Researcher: What surface of the target does this minibinder cover?

Modeller: It covers a mostly helical face of a NIPSNAP domain-containing protein from Hyphomicrobiales, where a hydrophobic patch is bordered by charged side chains. The structures and outcomes we discuss are all computed predictions, not measurements.

Researcher: The target sequence is MYMRVTTFKVDPARLPELAQRVQDMKRLANVIPGLVSSHVAWRSDGHGTVVGIYESQERATAAVKRIQAMWGVMASLVTEAPRVDAYDVVAPMLAKD

The starting binder is SKFKPGISEETLEKVLELLERFEEIIRKLSKYDPDAAKFYYIVYEIFERQVEEAKTDEEIEQLAEGLRSAIENAKEEFEKAKAAQ

A model of the two together, with the target as the first chain:
């Protein structure tokens, strides 16, 4: 499995708009081949994180152009360039995976 | 030819041309990779709605920047899909 973590920032005054934009992101995430799970979380100060887990690094690499397009949809809302960190080793912490 | 309060005609025309170009590249992609085209058509629909809801030139310019990036990603997927045929 392969993990991509993207951190982002939005103006706190626009958090309701972020919540609406997340519904659009759900539509897009659900059609990315090999994306096993994806979660977005954010704070009241506007800092947020998206965690995506892929079946494999090959699937994650194949998705890069589509992920970039998703951040294009976010571009009008984020206040700085998102920061991407990737992890090629993913260990589940719960007994049921 | 369309008018939006608070948005200059030049700015609106520019983003509408980008949307048209995006739709064209998605249509070309659909002949080679229909699943990729489904993804990009959703992206297109989201941008189209955001343009309709925008109220200022600044908002349209930010959308245009994101839209140009999405067009480039779709073009790259199209070229890859065409080369794989």
């Amino acid at each position: 499995m392969y993990m991509r973590v993207t951190t982002f920032k939005v103006d706190p005054a626009r958090l309701p708009e972020l919540a609406q934009r997340v519904q659009d992101m759900k539509r897009l995430a659900n059609v990315i081949p090999g994306l096993v799970s994806s979660h977005v979380a954010w704070r009241s100060d506007g800092h947020g994180t998206v965690v995506g887990i892929y079946e494999s690094q090959e699937r994650a690499t194949a998705a890069v152009k589509r992920i970039q397009a998703m951040w294009g949809v976010m571009a009008s809302l984020v206040t700085e360039a998102p920061r991407v960190d990737a992890y090629d080793v993913v260990a589940p912490m719960l007994a049921k995976d | 030819s369309k008018f939006k309060p608070g948005i200059s005609e030049e700015t609106l025309e520019k983003v509408l041309e980008l949307l048209e170009r995006f739709e064209e590249i998605i249509r070309k992609l659909s002949k080679y990779d229909p699943d990729a085209a489904k993804f990009y058509y959703i992206v297109y629909e989201i941008f189209e709605r955001q343009v309709e809801e925008a109220k200022t030139d600044e908002e349209i310019e930010q959308l245009a920047e994101g839209l140009r990036s999405a067009i480039e990603n779709a073009k790259e997927e199209f070229e890859k899909a065409k080369a794989a045929q």

How do they meet?

Modeller: The binder's second helix lies across the target's Leu28, Val31 and Ile32, with salt bridges to Asp24 and Arg27. Its third helix reaches the target's Lys65, Arg66 and Ser76. Each step compares a swap in the binder with the reference, the best design so far.

Researcher: What does I42R do in the second helix?

Modeller: It gives a predicted loss. Binder Ile42 rests against the target's Arg27 and Leu28. Arginine reaches Val31 and hydrogen-bonds to the Arg27 backbone, but gives up the original packing, which seems to be worth more.

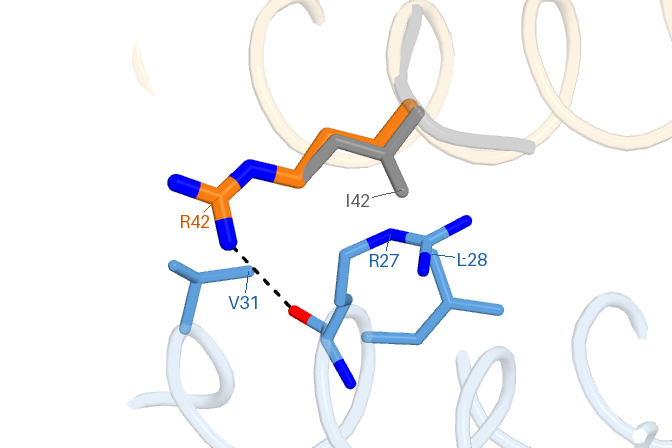
I42R beside target Arg27, Leu28 and Val31, with the old side chain gray, the new one orange and the target's residues blue. Only one of the repeated predictions is pictured each time, with dashes for its possible hydrogen bonds; some don't hold up in repeat predictions, and the text doesn't count them.

Researcher: And N73Y, in the third helix?

Modeller: The prediction is essentially unchanged. Binder Asn73 touches the target's Lys65, and tyrosine extends that contact to Gln68 and Ala69. Covering more surface brings no evident benefit, so asparagine stays.

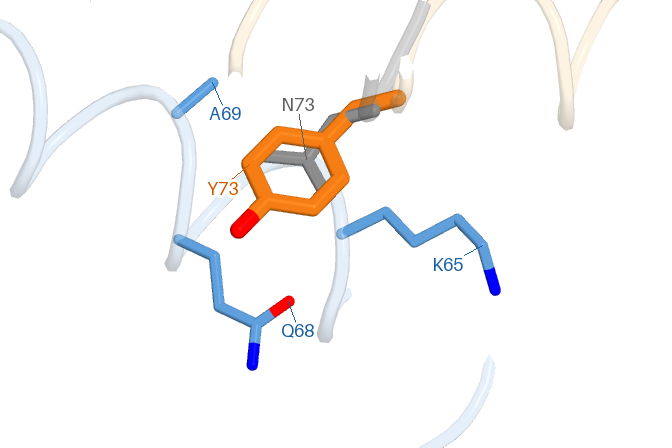
N73Y with target Lys65, Gln68 and Ala69.

Researcher: What about Y40F, in the second helix?

Modeller: The calculation disfavors it. Phenylalanine lies against the target's Arg66 and Ala69 just as tyrosine does, but binder Phe39 loses touch with target Met70. The missing hydroxyl may affect how these neighboring rings settle.

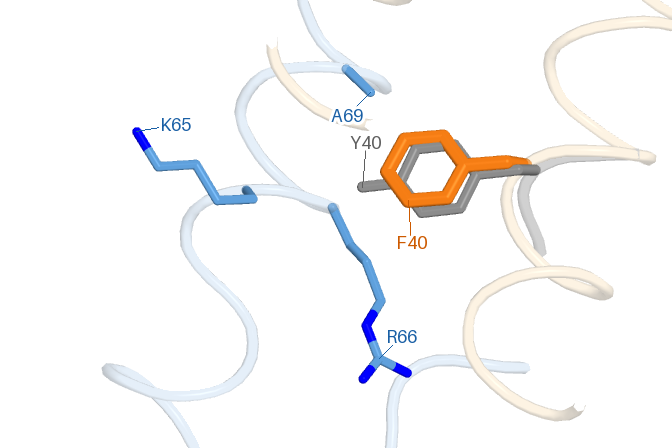
Y40F with target Lys65, Arg66 and Ala69.

Researcher: How does E77S fare in the third helix?

Modeller: It brings a large predicted loss. Binder Glu77 lies along the target's Lys65 and Arg66 and forms a salt bridge with the latter. Serine, short and neutral, only grazes Lys65. Binder Tyr40 also loses its packing with Arg66, and binder Glu76 with Lys65, so the glutamate probably helps organize this basic patch.

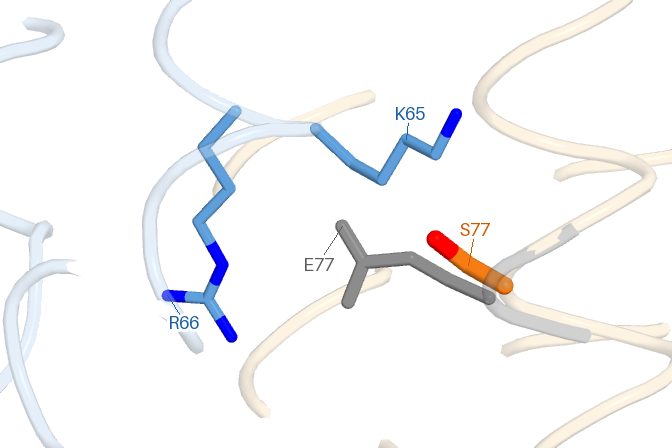
E77S with target Lys65 and Arg66.

Researcher: What happens with Y40R?

Modeller: That is disfavored by the calculation. The ring's contacts with target Arg66 and Ala69 give way to a positive charge close to Arg66, and binder Glu77 loses its salt bridge there. Repulsion and lost packing could both contribute.

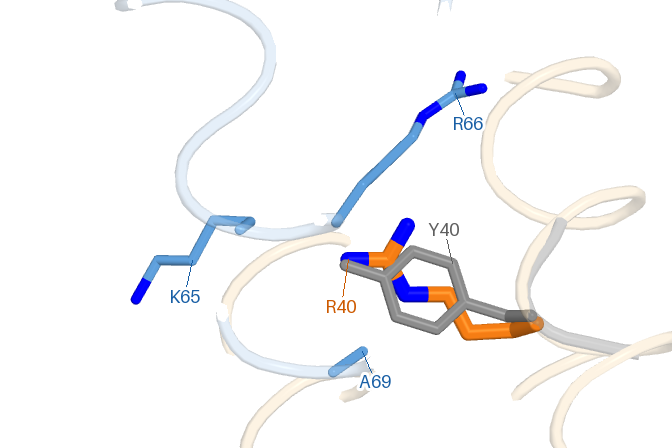
Y40R with target Lys65, Arg66 and Ala69.

Researcher: And I42T?

Modeller: A predicted loss follows. Threonine touches the target's Arg27 and Leu28 as isoleucine does, so the partners alone don't explain it. Threonine is smaller and more polar, though, and together with the arginine result this suggests the position prefers a hydrophobic side chain.

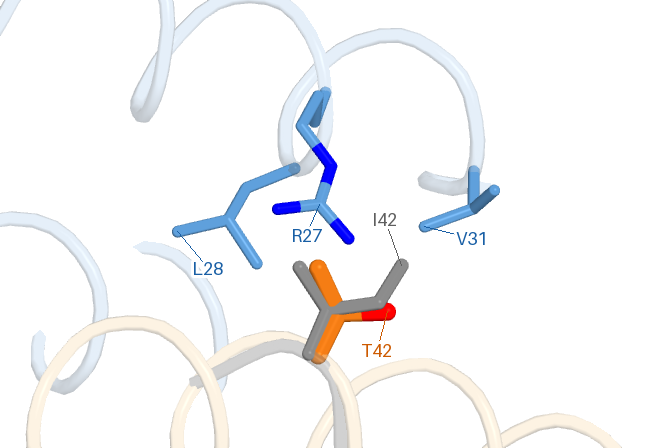
I42T with target Arg27, Leu28 and Val31.

Researcher: What does Q62L do in the third helix?

Modeller: It makes no real difference to the prediction. Glutamine and leucine both rest against the target's Ser76, which apparently offers little reward for a more hydrophobic neighbor. The reference keeps glutamine.

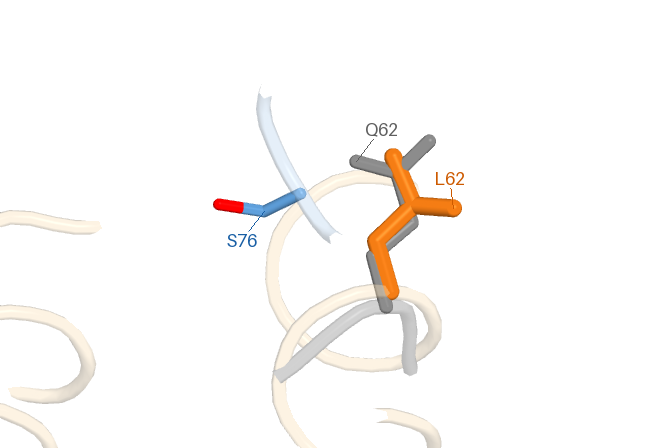
Q62L with target Ser76.

Researcher: How about A36W, in the second helix?

Modeller: The calculation goes against it. Binder Ala36 just brushes the target's Arg66, whereas tryptophan presses against both Lys65 and Arg66. Binder Phe39 picks up target Ala69 but loses Ile32, while binder Tyr40 and Phe47 lose target Arg66 and Val73 respectively. The bulky ring seems to unsettle the helix's fit.

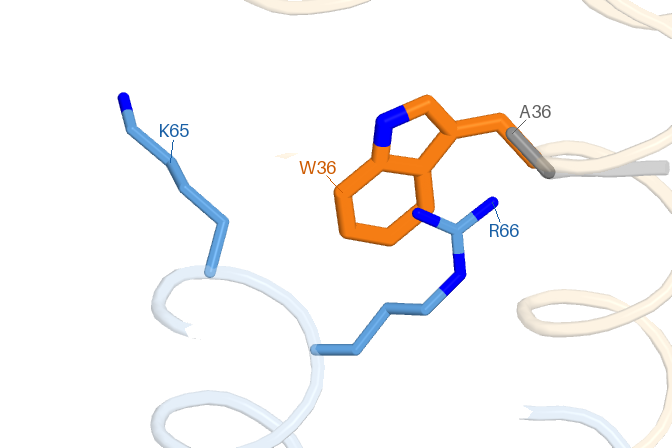
A36W with target Lys65 and Arg66.

Researcher: And E76N, in the third helix?

Modeller: That swap is a predicted loss. Asparagine still touches the target's Lys65 but cannot form the salt bridge that binder Glu76 makes with it. The charge pairing is the likely source of glutamate's advantage.

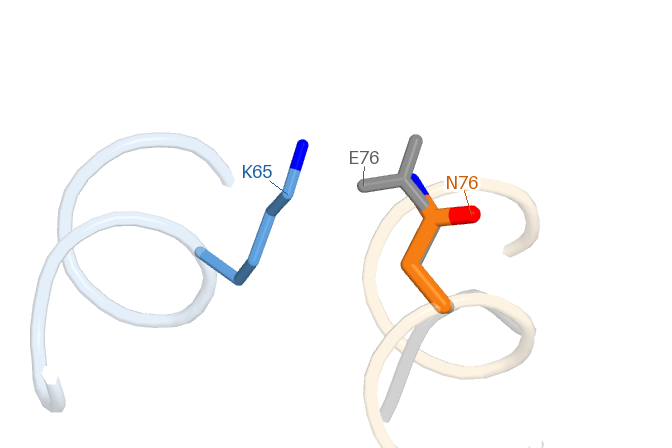
E76N with target Lys65.

Researcher: What comes of Y40H?

Modeller: The calculation strongly disfavors it. Where tyrosine meets the target's Arg66 and Ala69, histidine keeps only a faint contact with Ala69, and binder Asn73 loses target Lys65. The smaller, more polar ring probably fills this space poorly. None of the three replacements matches tyrosine.

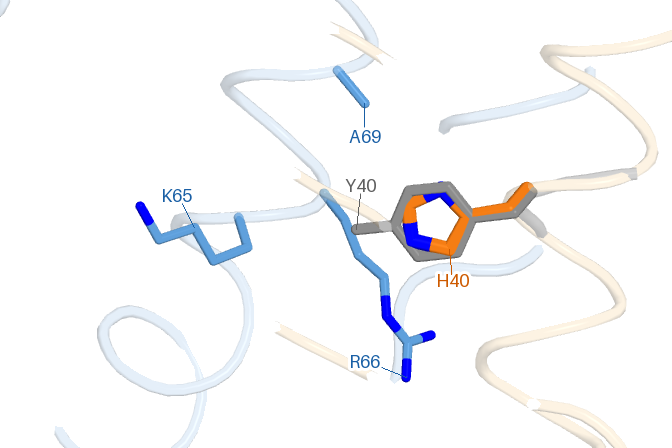
Y40H with target Lys65, Arg66 and Ala69.

Researcher: What about F39Y, next door?

Modeller: The prediction stays about level. Binder Phe39 nestles among the target's Leu28, Val31, Ile32, Arg66 and Met70. Tyrosine keeps all but Met70 and adds a hydrogen bond to the Arg66 backbone. The two changes may offset each other, and phenylalanine remains.

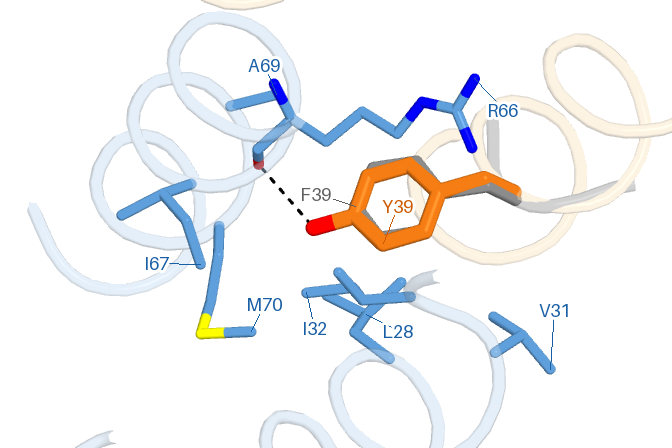
F39Y with target Leu28, Val31, Ile32, Arg66, Ile67, Ala69 and Met70.

Researcher: And E77W?

Modeller: The predicted loss is large. Tryptophan preserves contact with the target's Lys65 and Arg66 but has no charge for the salt bridge. Binder Asn73 gains a hydrogen bond to target Gln68, while binder Tyr40 loses Arg66, as it does with serine here. Bulk appears to be no substitute for the acid.

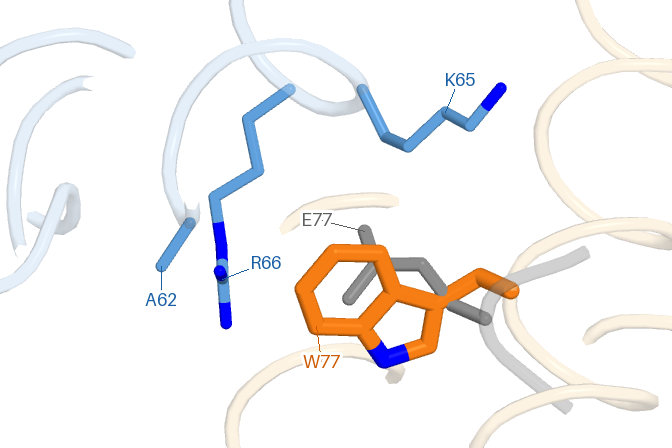
E77W with target Ala62, Lys65 and Arg66.

Researcher: How does S69M fare in the third helix?

Modeller: It gives a predicted gain. Binder Ser69 has no consistent contact with the target, but methionine reaches its Gly72. Glycine has no side chain and leaves the helix surface open, which plausibly suits a long, flexible, nonpolar partner. The S69M design becomes the reference.

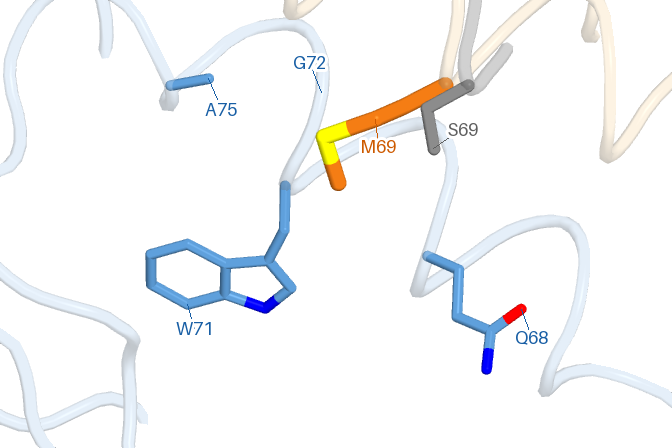
S69M with target Gln68, Trp71, Gly72 and Ala75.

Researcher: With that in place, what does A36T do?

Modeller: It is disfavored by the calculation. Threonine replaces alanine's slight touch on target Arg66 with a hydrogen bond. However, binder Tyr40 loses its packing with Arg66, binder Glu77 its salt bridge, and binder Phe39 its contact with target Ile32. As with tryptophan, a larger residue here seems to disturb more useful interactions.

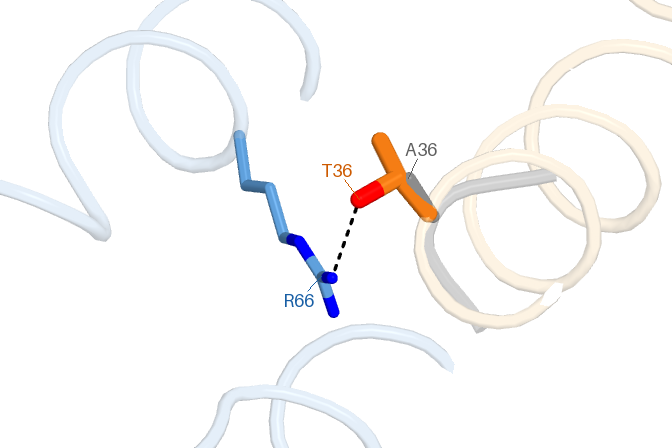
A36T with target Arg66.

Researcher: And N73A?

Modeller: The calculation favors it. In the current reference, binder Asn73 touches the target's Lys65 and Gln68, and alanine keeps both. Meanwhile binder Met69 gains contact with target Trp71 and a backbone hydrogen bond with Gln68. A small, helix-friendly residue may let this stretch settle more snugly. N73A joins S69M in the reference.

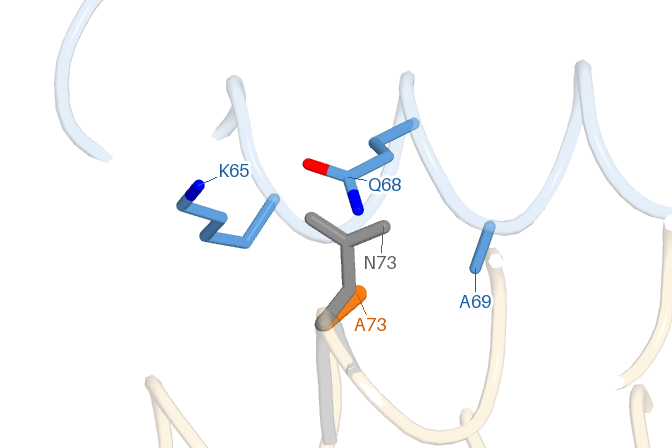
N73A with target Lys65, Gln68 and Ala69.

Researcher: What about A73F at that same position?

Modeller: It causes a large predicted loss. Phenylalanine adds the target's Ala69 to alanine's partners, Lys65 and Gln68. But binder Met69 loses Trp71 and the hydrogen bond with Gln68, and binder Ala70 loses target Ala69. Tyrosine is tolerated here in the starting design, so a ring may be costly mainly when there is a snug fit around Met69 to disrupt.

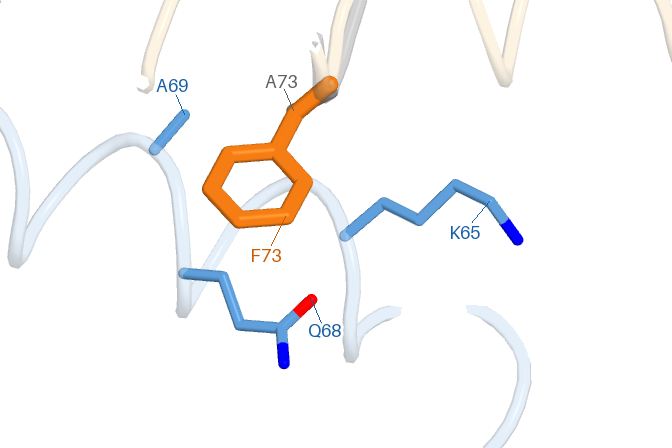
A73F with target Lys65, Gln68 and Ala69.

Researcher: How does I46L fare in the second helix?

Modeller: The calculation shows no clear preference. Leucine keeps isoleucine's contacts with the target's Asp24 and Leu28 and adds Val73. Binder Glu72 gains a hydrogen bond to target Gln68, and binder Arg49 no longer sits close to the like-charged target Arg27. These changes look helpful and don't explain the flat result. Isoleucine stays.

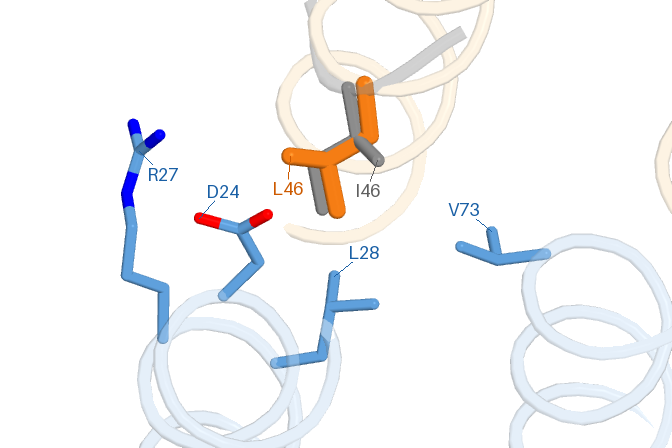
I46L with target Asp24, Arg27, Leu28 and Val73.

Researcher: And V43A, in the same helix?

Modeller: The predicted outcome hardly moves. Binder Val43 leans on the target's Leu28, which alanine scarcely reaches, while binder Phe39 gains contact with target Ala69. Either that compensates or the valine contributes little. The swap is not carried forward.

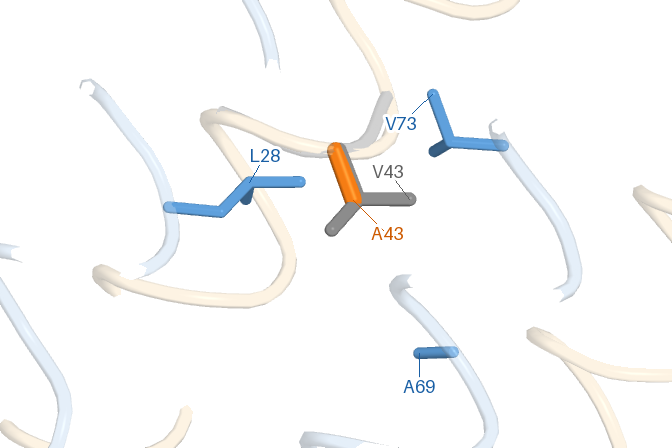
V43A with target Leu28, Ala69 and Val73.

Researcher: What does Q62K do?

Modeller: It is neutral in the calculation. Lysine keeps glutamine's contact with the target's Ser76 and brings a positive charge near target Arg14, at no apparent cost. With leucine also tolerated, the position seems permissive, and glutamine is retained.

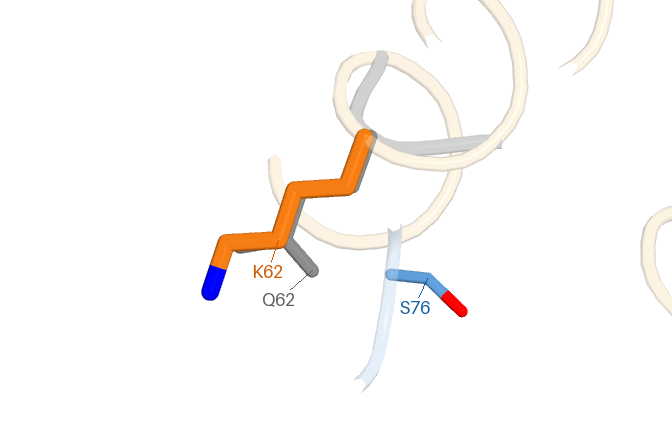
Q62K with target Ser76.

Researcher: Which design is best overall?

Modeller: The one carrying S69M+N73A. It shows a large predicted gain over the start, and its interface is modelled with confidence.

Its sequence is SKFKPGISEETLEKVLELLERFEEIIRKLSKYDPDAAKFYYIVYEIFERQVEEAKTDEEIEQLAEGLRMAIEAAKEEFEKAKAAQ

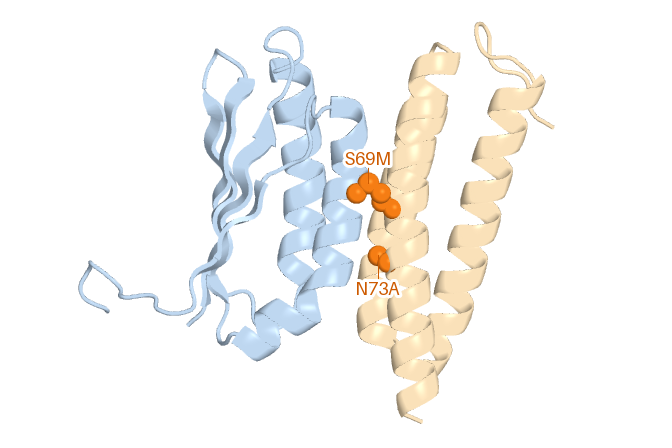
The whole final complex, with the target pale blue, the binder pale orange and the side chains that differ from the start as orange spheres.

Researcher: So what does this target want from a binder?

Modeller: The predictions favor a hydrophobic center with matched charges around it. On the binder's second helix, that means phenylalanine or tyrosine at 39 for the patch around target Leu28, tyrosine at 40 against target Arg66 and Ala69, and isoleucine at 42. Position 46 accepts isoleucine or leucine, while 43 and, on the third helix, 62 tolerate the changes tried. Binder Glu45 and Arg49 pair with target Arg27 and Asp24, though no swap tests them.

On the third helix, the predictions favor glutamates at 76 and 77 facing the target's Lys65 and Arg66, with 77 especially sensitive. They also favor methionine at 69, reaching target Trp71 and Gly72, alongside a small alanine at 73.

They argue against removing either of those acids, replacing binder Tyr40, putting polar residues at 42, enlarging binder Ala36, or crowding Met69 with a ring at 73. On this surface, a new contact tends to bring a predicted gain only when the neighboring ones survive.